A methionine stands out among the largely polar and charged side chains of this helical site on the target, a DUF465 domain-containing protein from an Acidobacteriota bacterium. The binder is a helical minibinder of 72 residues. All structures and outcomes here are computed from models of the complex, not measured.

Target sequence: MSNRVADIQQILSTEDAEFRQWVEEHHACESRLSELASKPQVTIEEEMEEKTLKKRKLHLKDQMAARIRTYESSNSVA

Starting binder: MTKEERFRENLLKRGMDSPAATLDLFMKFMDLAIDLRGVEGGRDVVDFFKRAFGDEEVDRMVEIYLRRKAAD

Predicted starting complex, target first:
Amino acid sequence: MSNRVADIQQILSTEDAEFRQWVEEHHACESRLSELASKPQVTIEEEMEEKTLKKRKLHLKDQMAARIRTYESSNSVA
Amino acid sequence: MTKEERFRENLLKRGMDSPAATLDLFMKFMDLAIDLRGVEGGRDVVDFFKRAFGDEEVDRMVEIYLRRKAAD
């Protein structure tokens, strides 16, 4: 019986401190990016911050997806 | 012990079993799941939370989530 991706996400969030940290950082990136997107004007520093946050968010997304796949492989052995 | 029971126990150990803490976690999980898998990902999170906390409580959390996203 395979676990749904959402179930694995919840398991890792409760059992894996590193995964929890990535979830927190992903949310912080989302929140700041949303804040910046709502501004009519941003400074050069804020524009650079936005680019950095987008790259960080993508990296966190890739890390979390990879960790979920690793968990699936470990728990899906036939 | 079910996944839902383990999840709730971990929240209790961390002192994060309050409605405010649960909502905060729901928002974070929704953002991630939708980022990973779109609408289906978000639906899966809603279903998991409903199994853990009940339909009524989660329906309120969904309403809050959608309201905040519409404001973006």

That methionine is target Met64, and Leu32 on the binder's second helix rests against it. The binder's first helix runs past target Ile11, Thr14 and Glu15, while its third faces target Ala6, Asp7 and Gln10. All mutations are in the binder, and each variant is built on the running best and compared with it.

With Arg14Asn/Leu36Asp, predicted affinity falls sharply, and the starting design stays the running best. Binder Arg14 originally lies against target Arg20 despite their shared charge, and binder Leu36 against target Lys61. The variant cannot be placed reliably, so its contacts are unknown. Putting a carboxylate where leucine packs may be costly, but the two mutations are not tested separately.

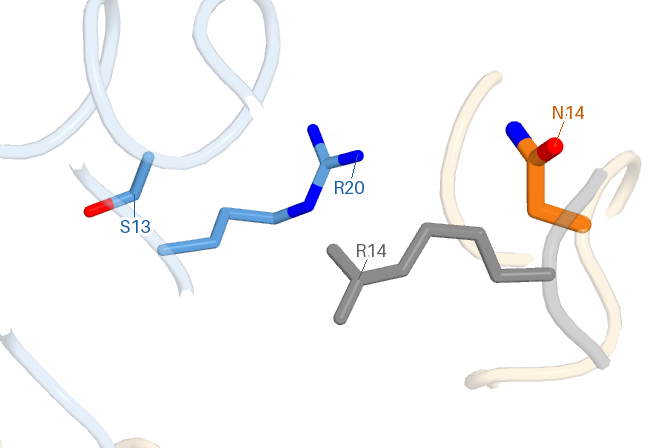
Arg14Asn overlaid on the earlier pose near target Ser13 and Arg20, with the old side chain gray, the new one orange and target residues blue. The close-ups each come from a single predicted structure, whose polar contacts are dashed; the text goes by what most predictions agree on, which may be fewer bonds.

The modelled interface deteriorates with Phe7Met/Leu32Lys, and the pair is dropped. Beforehand, binder Phe7 touches target Thr14, and binder Leu32 sits among target Gln9, His26 and Met64. No dependable binding arrangement emerges afterwards. A lysine charge plausibly suits that enclosed spot poorly, though losing the aromatic ring may also matter.

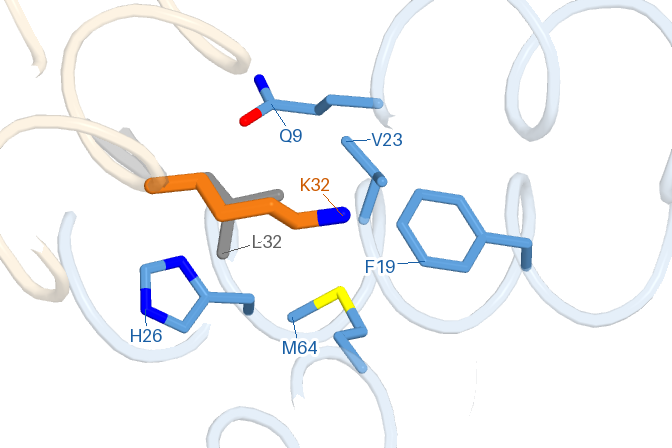
Leu32Lys superimposed on the earlier pose, with target Gln9, Phe19, Val23, His26 and Met64.

Leu36Met raises predicted affinity and becomes the running best. On the second helix, methionine keeps leucine's contact with target Lys61 and also reaches target Ala65, suggesting that a longer, flexible nonpolar chain fits this surface better. Elsewhere, binder Arg6 gains contact with target Ile11, and binder Asn10 forms a hydrogen bond to target Glu15.

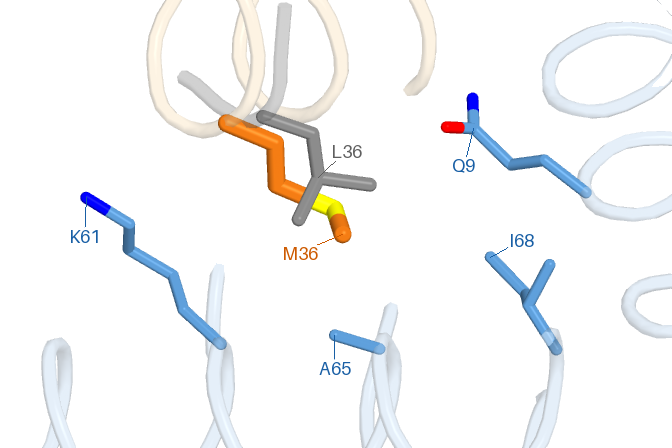
Leu36Met beside target Gln9, Lys61, Ala65 and Ile68.

Phe48Ile brings a large fall in predicted affinity and is set aside. The phenylalanine, on the third helix, lies against target Asp7 and Gln10; with isoleucine, the binder's position becomes uncertain. A smaller, branched side chain probably cannot replace the ring's broad face, even though it is hydrophobic.

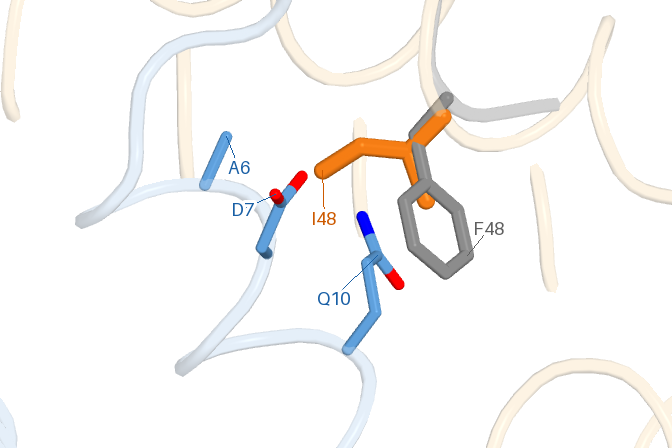
Phe48Ile placed on the earlier pose, with target Ala6, Asp7 and Gln10.

Under Leu32His/Met36Leu, the modelled interface deteriorates badly, and neither mutation is kept. The pair replaces the leucine touching target Gln9, His26 and Met64 and the methionine reaching target Ala65, leaving no trustworthy model of the complex. Since the starting design docks with leucine at position 36, suspicion falls mainly on the histidine.

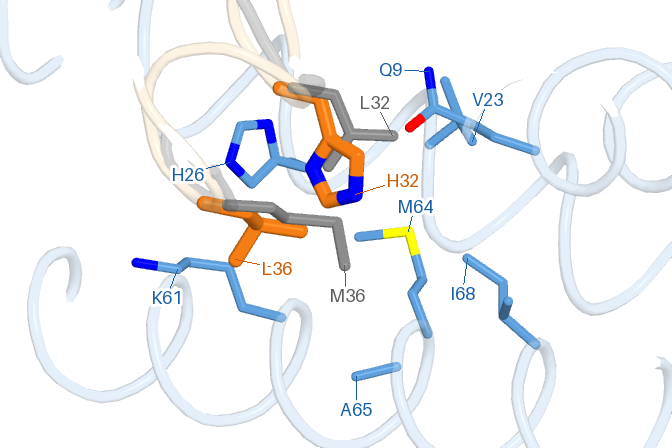
Leu32His/Met36Leu overlaid on the earlier pose, with target Gln9, Val23, His26, Lys61, Met64, Ala65 and Ile68.

Asp35Gln sends predicted affinity steeply down, so aspartate stays. From the second helix, Asp35 hydrogen-bonds to target His26 and makes both a salt bridge and a backbone hydrogen bond with target Lys61. Glutamine would ease repulsion from nearby target Glu30, yet it yields no reliable pose. The salt bridge may be worth more than that relief.

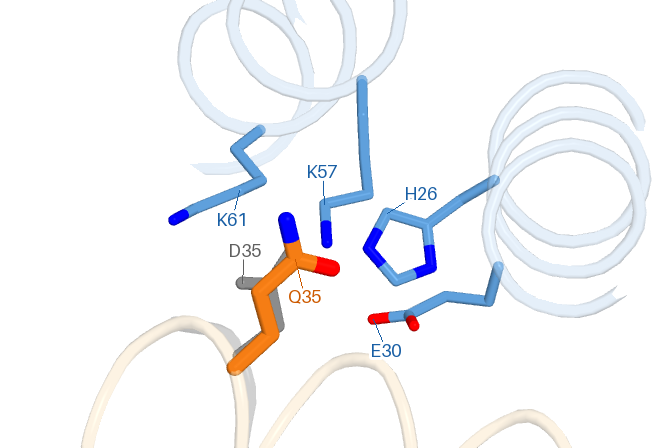
Asp35Gln set onto the earlier pose among target His26, Glu30, Lys57 and Lys61.

Asp35Ala also lowers predicted affinity greatly and is discarded. Alanine's methyl group can neither hydrogen-bond to target His26 nor pair with target Lys61, and the docking is again uncertain. Both neutral replacements point to a need for the carboxylate.

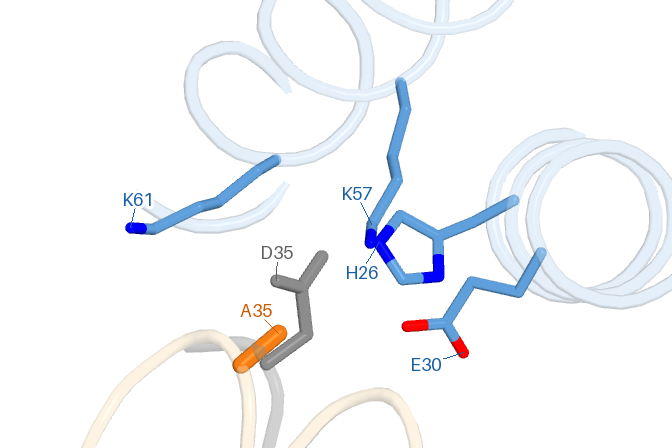
Asp35Ala with target His26, Glu30, Lys57 and Lys61.

With Phe29Asn, the modelled interface improves greatly, and the mutation joins Leu36Met in the running best. The second-helix phenylalanine leans on target Gln10, Ser13 and Val23. Asparagine gives up Val23 but stays against Gln10, hydrogen-bonds to Gln10 and Ser13, and has a backbone hydrogen bond with target Gln9. A small amide appears to satisfy these polar groups where a ring only covers them. On the first helix, binder Asn10 now settles against target Glu15, and binder Leu11 against target Thr14, although binder Asp24 on the second comes near the like-charged target Glu24.

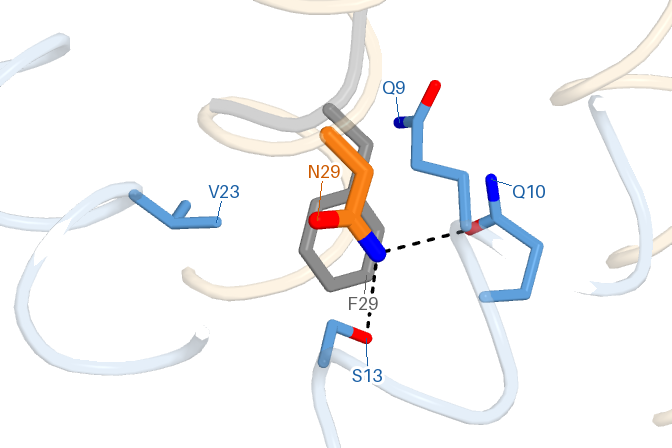
Phe29Asn among target Gln9, Gln10, Ser13 and Val23.

Predicted affinity falls with Leu25Asn, which is not retained. Leucine only grazes target Ser13 and Thr14, and asparagine is similarly peripheral, so direct contacts explain little. Binder Asn29 gains a hydrogen bond to target Gln9 but loses the one to Ser13, and binder Asn10 loses its packing against target Glu15. The leucine may help position its neighbours.

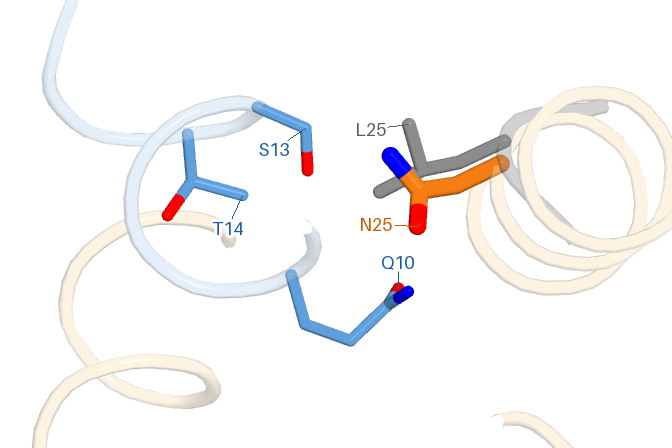
Leu25Asn near target Gln10, Ser13 and Thr14.

Leu32His on its own makes the modelled interface deteriorate severely, and leucine remains. Its fit against target Gln9, His26 and Met64 gives way to a complex too uncertain to interpret. Histidine alone is therefore enough to do harm, and together with the earlier lysine variant this suggests a spot that favors nonpolar side chains.

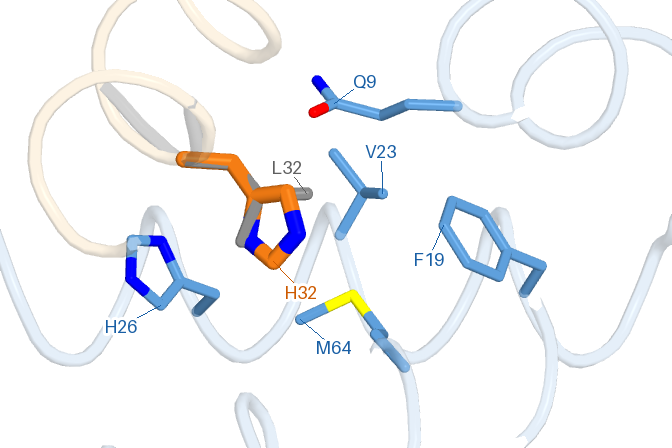
Leu32His superimposed on the earlier pose, with target Gln9, Phe19, Val23, His26 and Met64.

Leu11Val lowers predicted affinity and is left behind. Leucine rests on target Thr14, which the shorter valine scarcely reaches. Contacts of binder Arg6 with target Ile11 and binder Asn10 with target Glu15 also recede, consistent with a less snug first helix.

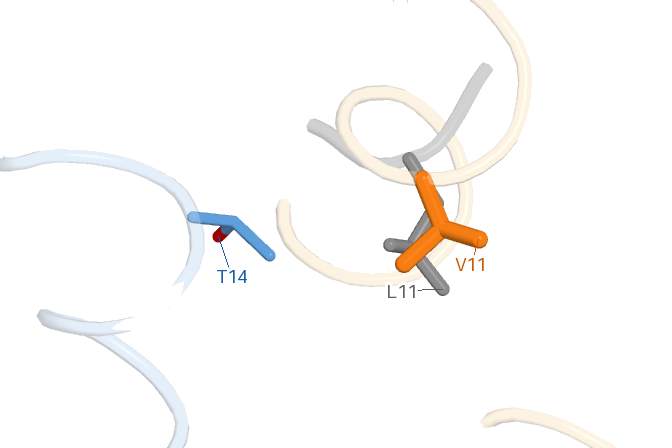
Leu11Val next to target Thr14.

For Asp31Ser/Phe48Lys, the fall in predicted affinity is large, and the running best is unchanged. Binder Asp31 only skims target His26, His27 and Glu30 at this stage, whereas binder Phe48 presses on target Asp7 and Gln10. The variant has no credible docked structure. Loss of the ring is the likelier cause given Phe48Ile, but a contribution from the serine cannot be excluded.

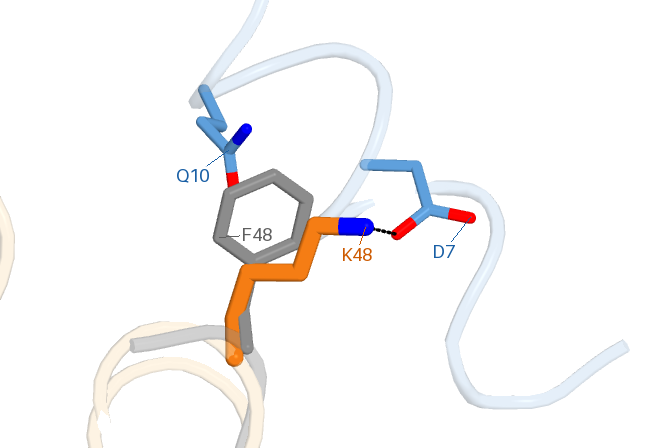
Phe48Lys with target Asp7 and Gln10.

The modelled interface deteriorates under Asn10Lys, so asparagine is kept. It hydrogen-bonds to both target Thr14 and Glu15, while lysine merely touches Glu15 and forms no salt bridge. An opposite charge nearby seems a poor substitute for a short amide that is already well placed.

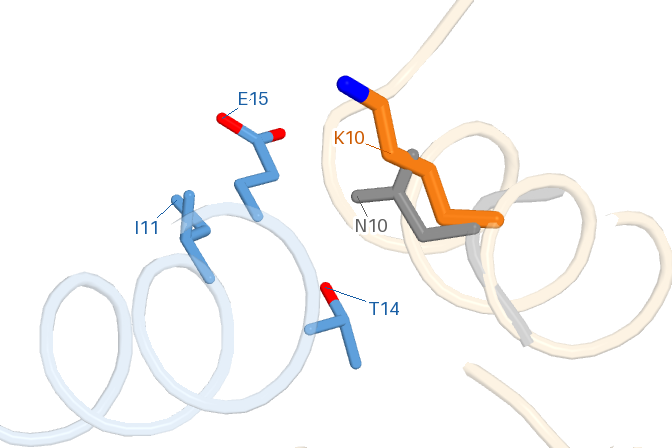
Asn10Lys beside target Ile11, Thr14 and Glu15.

With Leu11Ile, predicted affinity falls, and the mutation is dropped. Like valine, isoleucine hardly meets target Thr14, and binder Asn10 again loses packing against target Glu15. Isoleucine is the same size as leucine, so shape is the probable issue: both replacements branch next to the backbone.

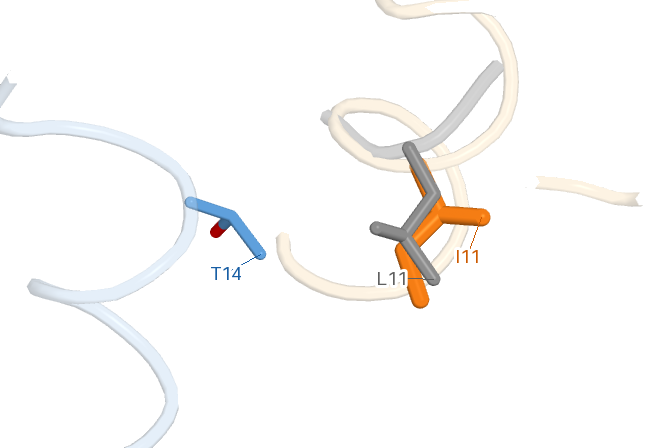
Leu11Ile next to target Thr14.

Phe49Tyr/Asp72Gln improves the modelled interface, and both mutations enter the running best. On the third helix, tyrosine sits against target Gln10, which phenylalanine only brushes. At the binder's C-terminus, glutamine preserves aspartate's hydrogen bond to target Ser34 while removing a charge. Binder Arg51 gains contact with target Ser2, and binder Arg37 loses contacts with target Ala6 and Gln9. The tyrosine's packing is a plausible explanation, but neither mutation is tested alone.

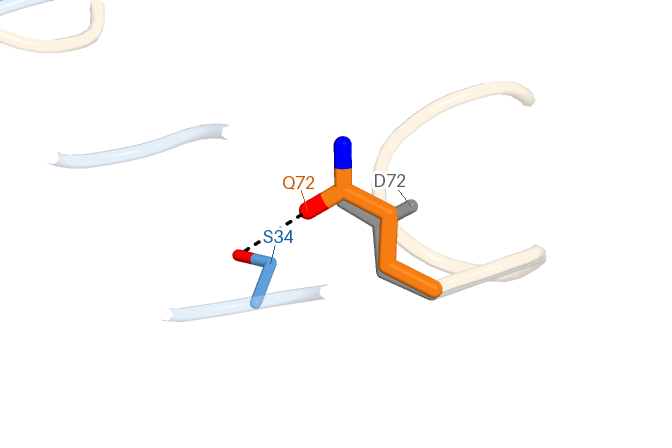
Asp72Gln with target Ser34.

Predicted affinity falls with Lys3Glu/Asp35Glu, and the pair is not carried forward. Binder Lys3 forms a salt bridge with target Asp7; glutamate pairs with target Arg4 instead but puts a like charge beside Asp7. Binder Glu35 keeps the salt bridges to target Lys57 and Lys61, yet loses the hydrogen bond to target His26 and the backbone bond with Lys61. Either the new repulsion or the longer side chain at position 35 could be responsible.

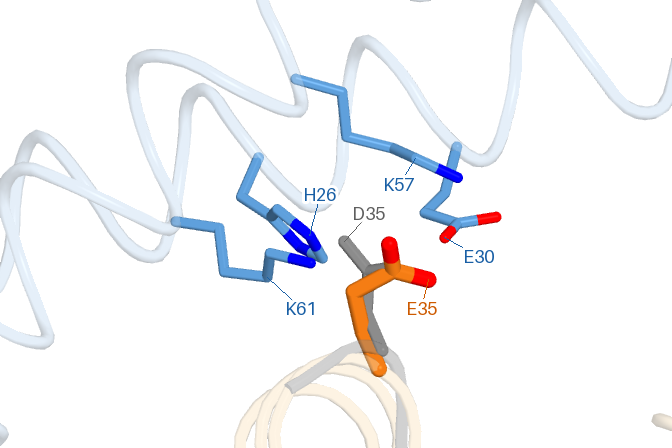
Asp35Glu among target His26, Glu30, Lys57 and Lys61.

The best design overall carries Phe29Asn/Leu36Met/Phe49Tyr/Asp72Gln. Its interface is modelled with confidence, and its predicted affinity is far above that of the start.

Final binder: MTKEERFRENLLKRGMDSPAATLDLFMKNMDLAIDMRGVEGGRDVVDFYKRAFGDEEVDRMVEIYLRRKAAQ

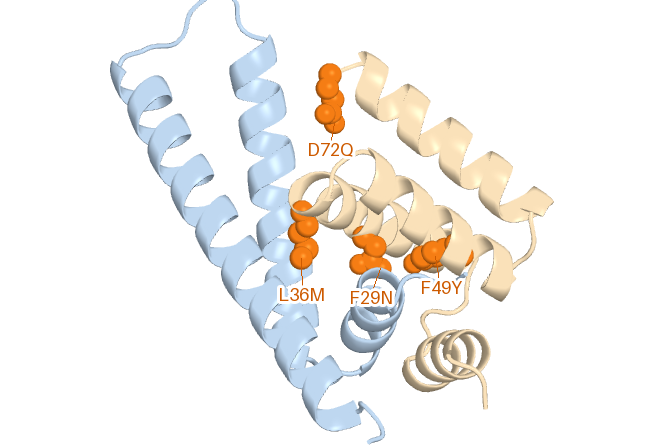
The whole final complex, with the target pale blue, the binder pale orange and side chains that differ from the start as orange spheres.

The predictions favor a binder whose second helix combines short polar side chains with nonpolar packing. Position 29 prefers a small amide for target Gln10 and Ser13, and position 32 a leucine against target Gln9, His26 and Met64. Aspartate at 35 engages target His26, Lys57 and Lys61, while methionine at 36 extends to target Ala65.

On the flanking helices, the models favor asparagine at binder position 10 for target Thr14 and Glu15, leucine at 11 for Thr14, and phenylalanine at 48 against target Asp7 and Gln10. Binder Tyr49 and Gln72 are supported only as a pair, and Leu25 is worth keeping despite its marginal contact. The predictions argue against polar or charged residues at 32, neutral ones at 35, a bulky ring at 29, loss of the ring at 48, lysine at 10 and branching next to the backbone at 11.